The target is 5-carboxymethyl-2-hydroxymuconate isomerase from Acinetobacter: MPQMIVEYSDNIRNLQKQQLLLDLNQALFATGLVDYPKNIKSRIRENHDFLIGFGEDAQAYIHVHIYILTGRNAAEKKQIADALSDALTAFKAYQAKDVEIQLCVELTEMPLQDYRKVSIRF

Our starting nanobody, numbered sequentially along its chain, is: EVQLVESGGGLVRAGGSLRLSCAASLRSSSLNIPIMGWFRQDPGKEREFVAAIIWSNGITSYPDSVKGRFTISKDNARNAVYLQMNNLKPEDTAVYYCAVLVYDPARPDYYMYWGQGTQVTVSS

The predicted pose of the binder on its target:
């Protein structure tokens, strides 16, 4: 672990999904708080059915949810969230016009005792 | 596979500045560097992250303890990173290690390589 789930509204066009995931994974590893790059698993979802507020204004979002194991202090968690927010803000490889885009990062901890990982080779 | 050459350490008074250098020599052109950076360690303590730079886009990362005082930069042609350390404090006294993350496609995995360390001493 860590895990990342990225979701974005489909009124953001031509979003370079693999580049965004790479930028986020590298930003996370560059915090020095992740021991091994392959522990980071990220995925991205396009949302076709979304609503922001009451639907009155042209709105969009890119939302990053980062899941980490417990054991980090508040400063370390802040460093992770800030690094991902900075990377998300710097990422411009998409098309959106006449829309406000909300860029969100959300961090959730989970207990180690509730996590299982096994590696299998084929 | 990878050799790191560090330089620039020494003795400096509190409030002073030092610039550390580290160059990576890759023994194969197929080796890839995604991230390079610096750690430091006091005797008897765990190694502390200091700075990193993402090779492809130049984005940098620092802990709060050095943010605003330390700056990492890179030289792509030399496979080198530099650490500019300003407004040094006695608490910054440590051995500073250059580190490089390398992907090797021939032994497919990521490998972390470390320099031998350079002493930085900040006197009151």

Nothing here is measured; structures and binding effects alike are computational predictions.

We begin with Y110R. Tyr110, in the binder's CDR3, rests against the target's Pro37 and Lys38. If this substitution is made, binding is predicted to be far poorer, so the start remains the parent sequence, our best design so far. The variant has no reliable placement on the target. Arginine plausibly suffers twice, giving up a ring against proline and bringing positive charge near lysine.

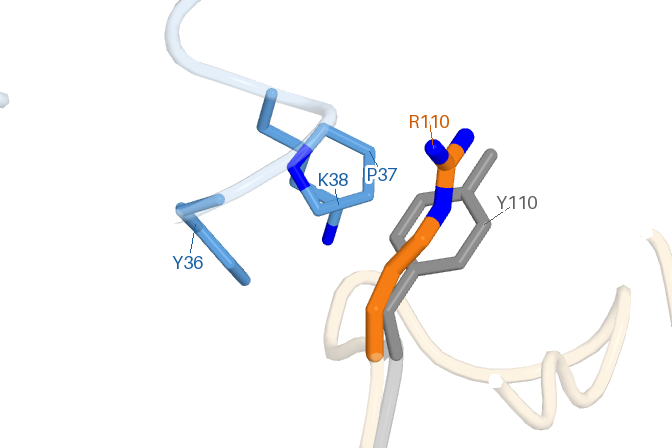
Y110R laid onto the parent's pose, with the old side chain gray, the new one orange, and target residues Tyr36, Pro37 and Lys38 blue. These views use one predicted model apiece and draw its polar contacts as dashes; some don't hold up in repeat predictions, and the text doesn't count them.

Next comes S61D in CDR2, where the serine touches the target's Ala30. Built from the parent sequence, this variant is predicted to be much the weaker binder, and we leave it. Its position on the target is uncertain; burying a carboxylate beside alanine may be costly.

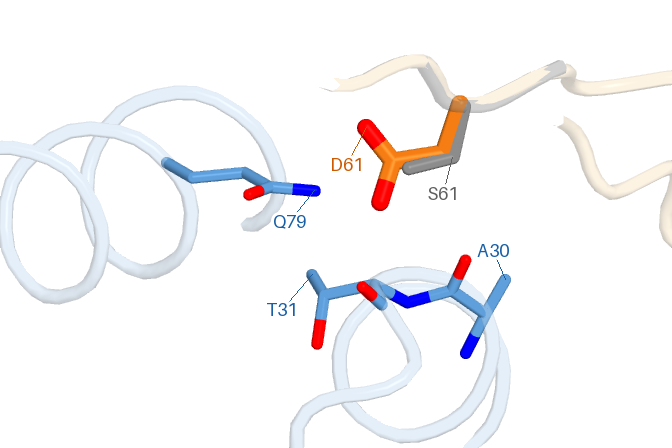
S61D laid onto the parent's pose, near target Ala30, Thr31 and Gln79.

P108Q changes a CDR3 proline that only grazes the target's Lys38. The predicted outcome is a gain in binding, and this becomes the parent sequence. Gln108 makes a backbone hydrogen bond to Lys38. Removing proline's constraint may let the loop settle into that bond, so the benefit need not come from the glutamine side chain.

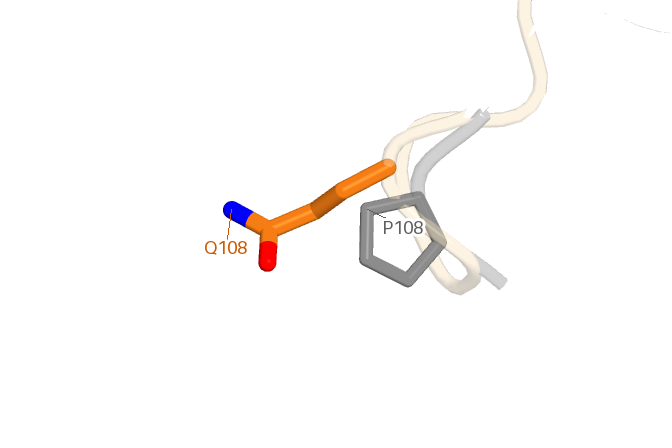
P108Q, with no target residue close enough to be drawn.

Now take P34V, at a CDR1 proline in faint contact with the target's Gln26. The computed effect is reduced engagement, so proline stays. Valine brushes Gln26 just as lightly, and the contacts do not explain the loss.

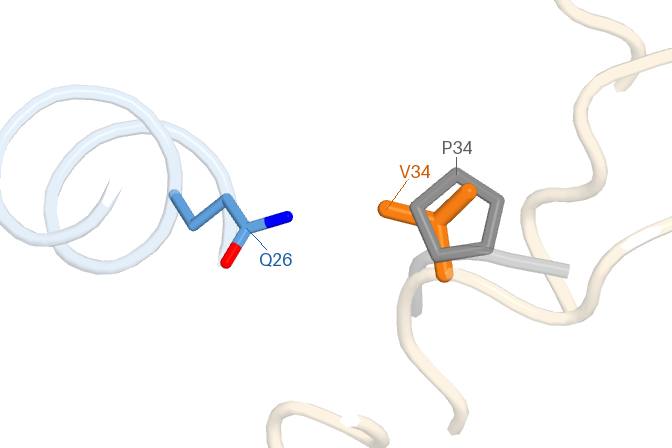
P34V beside target Gln26.

I54V shortens a CDR2 side chain lying against the target's Gln26 and Ala30. With it, the binder is expected to bind far less avidly, and we keep isoleucine. Val54 holds Gln26 but loses Ala30, while the binder's Ile59 picks up target Ala87. One extra carbon seems to matter for spanning this turn of helix.

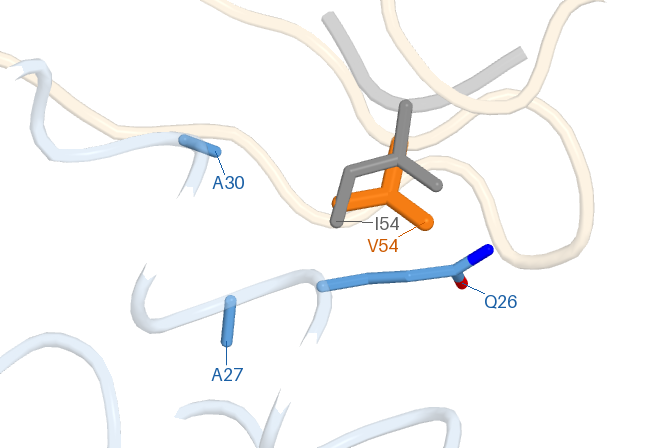
I54V with target Gln26, Ala27 and Ala30.

The next step, I54P+Y110F, changes both the isoleucine on target Gln26 and Ala30 and the tyrosine on target Pro37 and Lys38. If both are made, modelled binding is far poorer, and the parent sequence stands. No trustworthy complex emerges. Proline could distort CDR2, and phenylalanine lacks tyrosine's hydroxyl, but we cannot divide the blame.

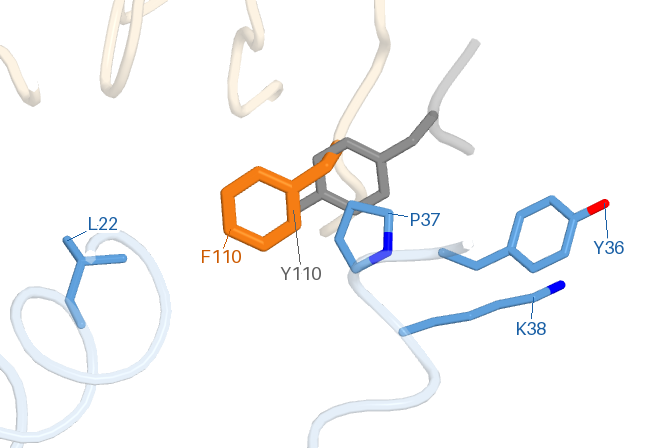
Y110F with target Leu22, Tyr36, Pro37 and Lys38.

Consider D109L+Y110E. The binder's Asp109 hydrogen-bonds to target Tyr36 and forms a salt bridge with Lys38, while Tyr110 lies along Pro37 and Lys38. This variant is computed to be much weaker than the parent sequence and is dropped. Its contacts cannot be read reliably. Leucine cannot form that salt bridge, and a negative charge one position along, in place of the ring, apparently offers no rescue.

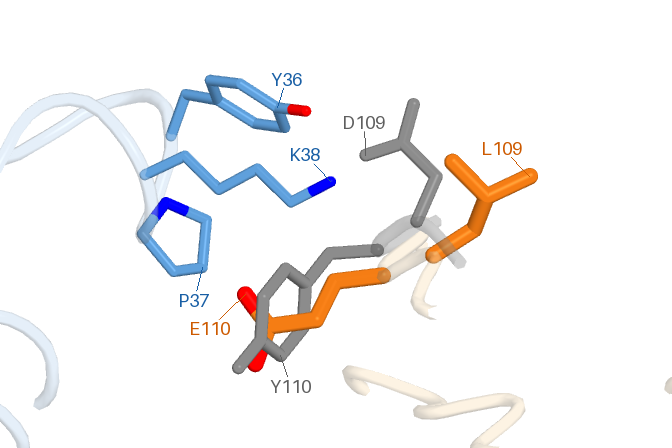
D109L+Y110E laid onto the parent's pose, with target Tyr36, Pro37 and Lys38.

I54Y+S61L enlarges two binder residues that meet the target's Ala30: Ile54 also touches Gln26, and Ser61 hydrogen-bonds to the Ala30 backbone. The predicted outcome is a large loss of binding, so neither is kept. The binder finds no convincing seat. Crowding against the helix is possible, though either substitution could be responsible.

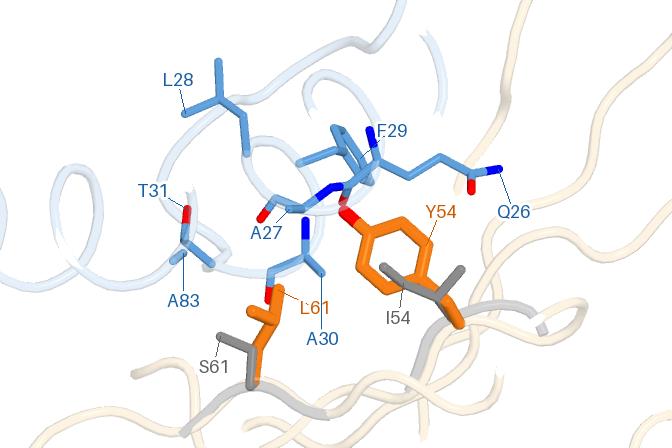
I54Y+S61L laid onto the parent's pose, with target Gln26 through Thr31 and Ala83.

In S56A+Y110G, the CDR2 serine skims target Gln26, and the tyrosine again covers target Pro37 and Lys38. The modelled effect is sharply reduced engagement, and we set the pair aside. There is no dependable structure to inspect. Glycine removes the ring and loosens the loop, making it the natural suspect, but it is not tested alone.

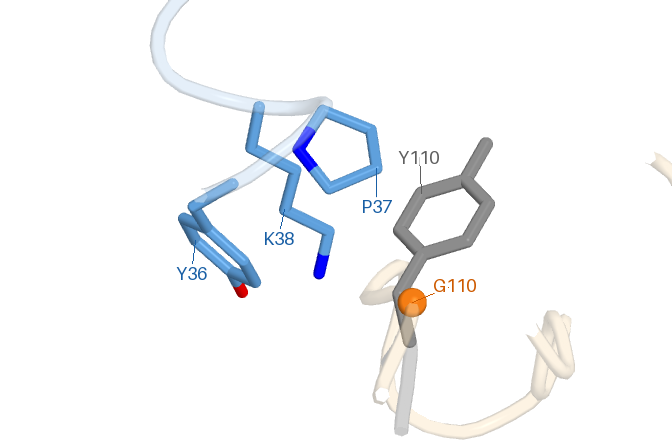
Y110G laid onto the parent's pose, beside target Tyr36, Pro37 and Lys38.

Q108W+Y110M replaces the glutamine with the backbone bond to target Lys38 and the tyrosine on Pro37 and Lys38. With these, the binder is expected to hold far less tightly, so the parent sequence is unchanged. Placement is again unresolved. Flexible methionine may be a poor stand-in for a flat ring, or tryptophan may be too bulky for the loop.

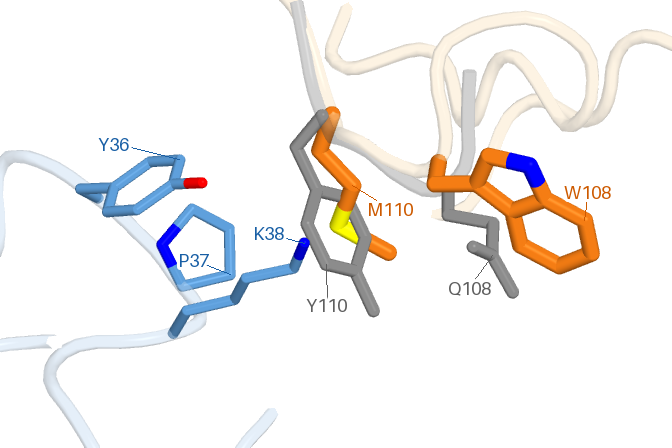
Q108W+Y110M laid onto the parent's pose, near target Tyr36, Pro37 and Lys38.

S56Q returns to the serine at the fringe of target Gln26. If it is made, predicted binding is comparable, and we stay with serine. Gln56 reaches toward the target's Gln19, Leu22 and Gln26, but only glancingly, probably too lightly to matter.

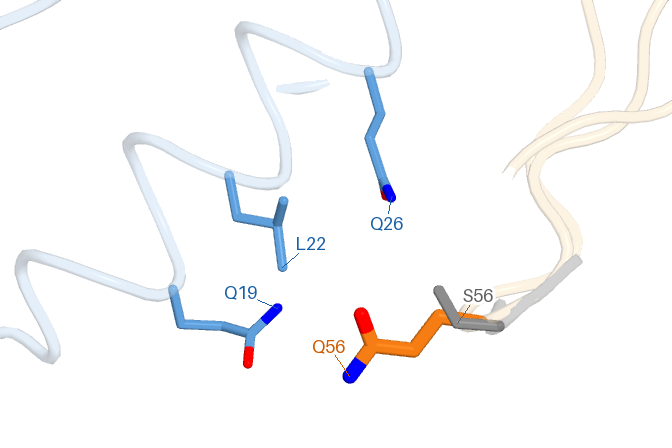
S56Q with target Gln19, Leu22 and Gln26.

Now we have N32D+S61Y. Asn32, in CDR1, has no consistent target contact; Ser61 touches target Ala30 and hydrogen-bonds to its backbone. This variant is predicted to be the stronger binder and becomes the parent sequence. Asp32 still has no steady partner, while Tyr61 trades the serine's contacts for packing against target Ala27 and Ala87. Elsewhere, the binder's Ile35 loses target Ala30, its Phe49 loses Gly32, and its Glu46 comes near the like-charged target Glu76. A ring bridging two helices may outweigh those costs, although we cannot separate its contribution from that of Asp32.

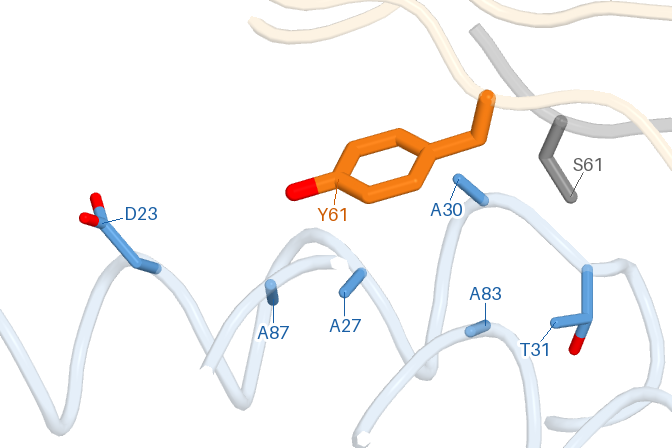
S61Y among target Asp23, Ala27, Ala30, Thr31, Ala83 and Ala87.

I59M alters a CDR2 residue with no persistent contact in the parent sequence. The computed outcome is a gain in binding, and we carry it forward. Met59 lies against the target's Ala90, while the binder's Tyr61 lets go of Ala87. The longer, unbranched chain probably reaches a nonpolar spot that isoleucine cannot.

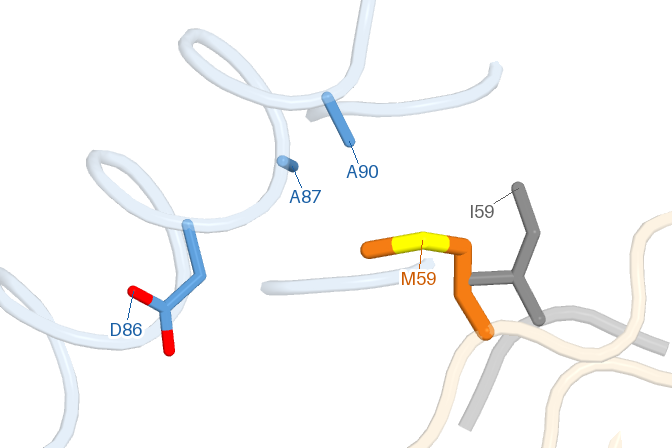
I59M with target Asp86, Ala87 and Ala90.

Y61I replaces the tyrosine, which now sits on target Ala27, Ala30 and Ala83. The predicted effect is reduced engagement, so tyrosine stays. Ile61 keeps Ala27 and Ala83 but not Ala30. The binder's Met59 shifts from Ala90 to Ala87, and its Ile35 and Met112 gain target Ala30 and Phe29, respectively. Being hydrophobic seems insufficient here; the broad ring may cover these small residues better.

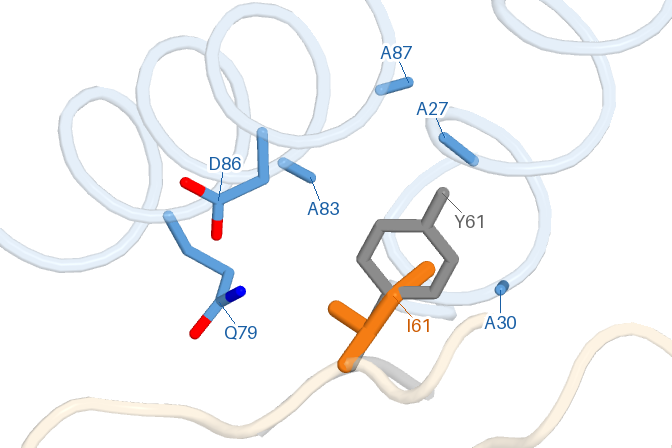
Y61I with target Ala27, Ala30, Gln79, Ala83, Asp86 and Ala87.

A52M lengthens a CDR2 alanine that directly faces the target's Ala30. With it, the binder is predicted to bind far less avidly, and we retain alanine. Met52 still touches Ala30, but the binder's Asp109 no longer packs against target Tyr36. The extra bulk may act as a wedge, disturbing the fit as far away as CDR3.

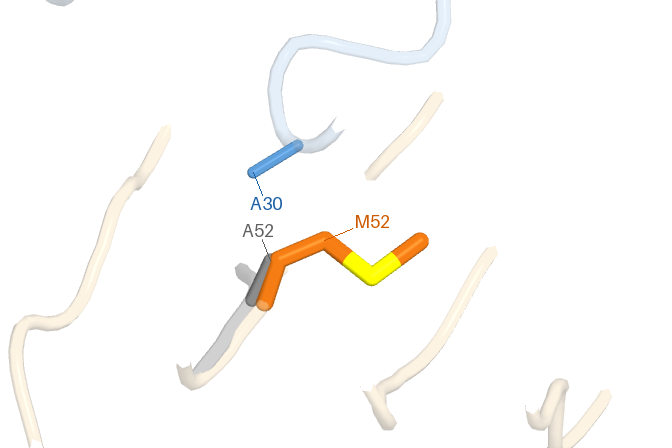
A52M facing target Ala30.

P34V comes up again, on the present parent sequence, where proline still just brushes target Gln26. If it is made here, modelled binding is better, and valine is carried forward. Val34 remains in marginal contact with Gln26, and the binder's Tyr61 loses target Ala30, so the contacts offer no explanation. The same substitution was unfavorable earlier, which suggests that its effect depends on the intervening changes, perhaps nearby Asp32.

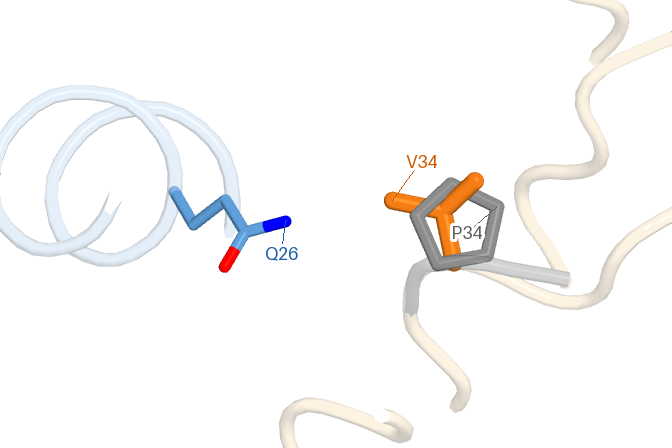
P34V next to target Gln26.

M59I puts isoleucine back where methionine rests on target Ala90. Built from the parent sequence, this variant is the weaker binder in the prediction, and methionine stays. Ile59 merely grazes target Asp23. The binder's Tyr61 loses target Ala83 and its Pro63 loses Gln79, while its Phe39 gains Thr31 and its Lys67 forms a salt bridge with Asp86. Those gains apparently do not compensate, again suggesting that methionine's reach matters.

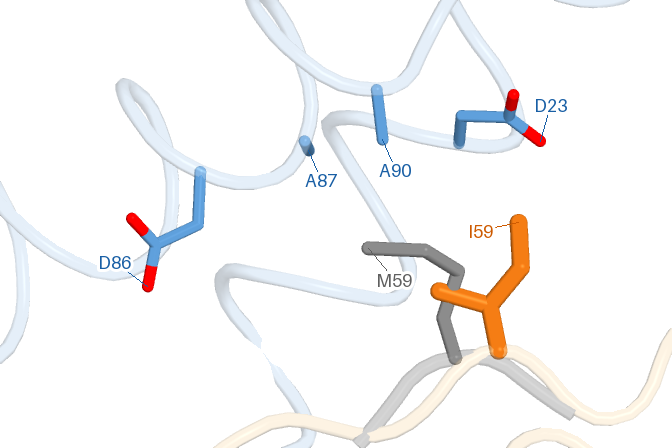
M59I with target Asp23, Asp86, Ala87 and Ala90.

Our best design overall is therefore N32D+P34V+I59M+S61Y+P108Q, predicted to bind far better than the start, with a confidently modelled interface. Its sequence is: EVQLVESGGGLVRAGGSLRLSCAASLRSSSLDIVIMGWFRQDPGKEREFVAAIIWSNGMTYYPDSVKGRFTISKDNARNAVYLQMNNLKPEDTAVYYCAVLVYDPARQDYYMYWGQGTQVTVSS

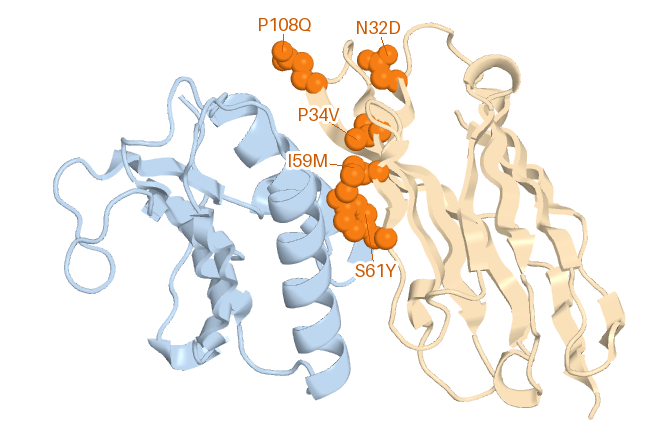
The whole final complex, with the target pale blue, the binder pale orange, and side chains that differ from the start as orange spheres.

So what does this target want? The predictions favor a close, nonpolar fit around its helix from Gln26 to Thr31, supplied by the binder's Ile35, Phe49, Ala52, Ile54 and Leu101. They prefer small alanine to methionine at 52, and the full length of isoleucine to valine at 54.

At the target's Tyr36, Pro37 and Lys38, they favor a CDR3 with glutamine rather than proline at 108, acidic Asp109 paired with the lysine, and the ring of Tyr110. Every variant lacking that tyrosine fares far worse, although only arginine is tried alone, and Asp109 is never changed by itself.

Toward the helix carrying the target's Ala83 and Ala90, they favor breadth and reach: an aromatic tyrosine at binder position 61 and a long, flexible methionine at 59. The framework's Pro63 and Asp64 add contacts with target Gln79 and Lys78, though Asp64 also sits near the like-charged Asp82.

For predicted binding, avoid bulk at 52, shortening at 54, negative charge at 61 and positive charge at 110. And judge peripheral positions in context, since valine at 34 is favored only once other substitutions are in place.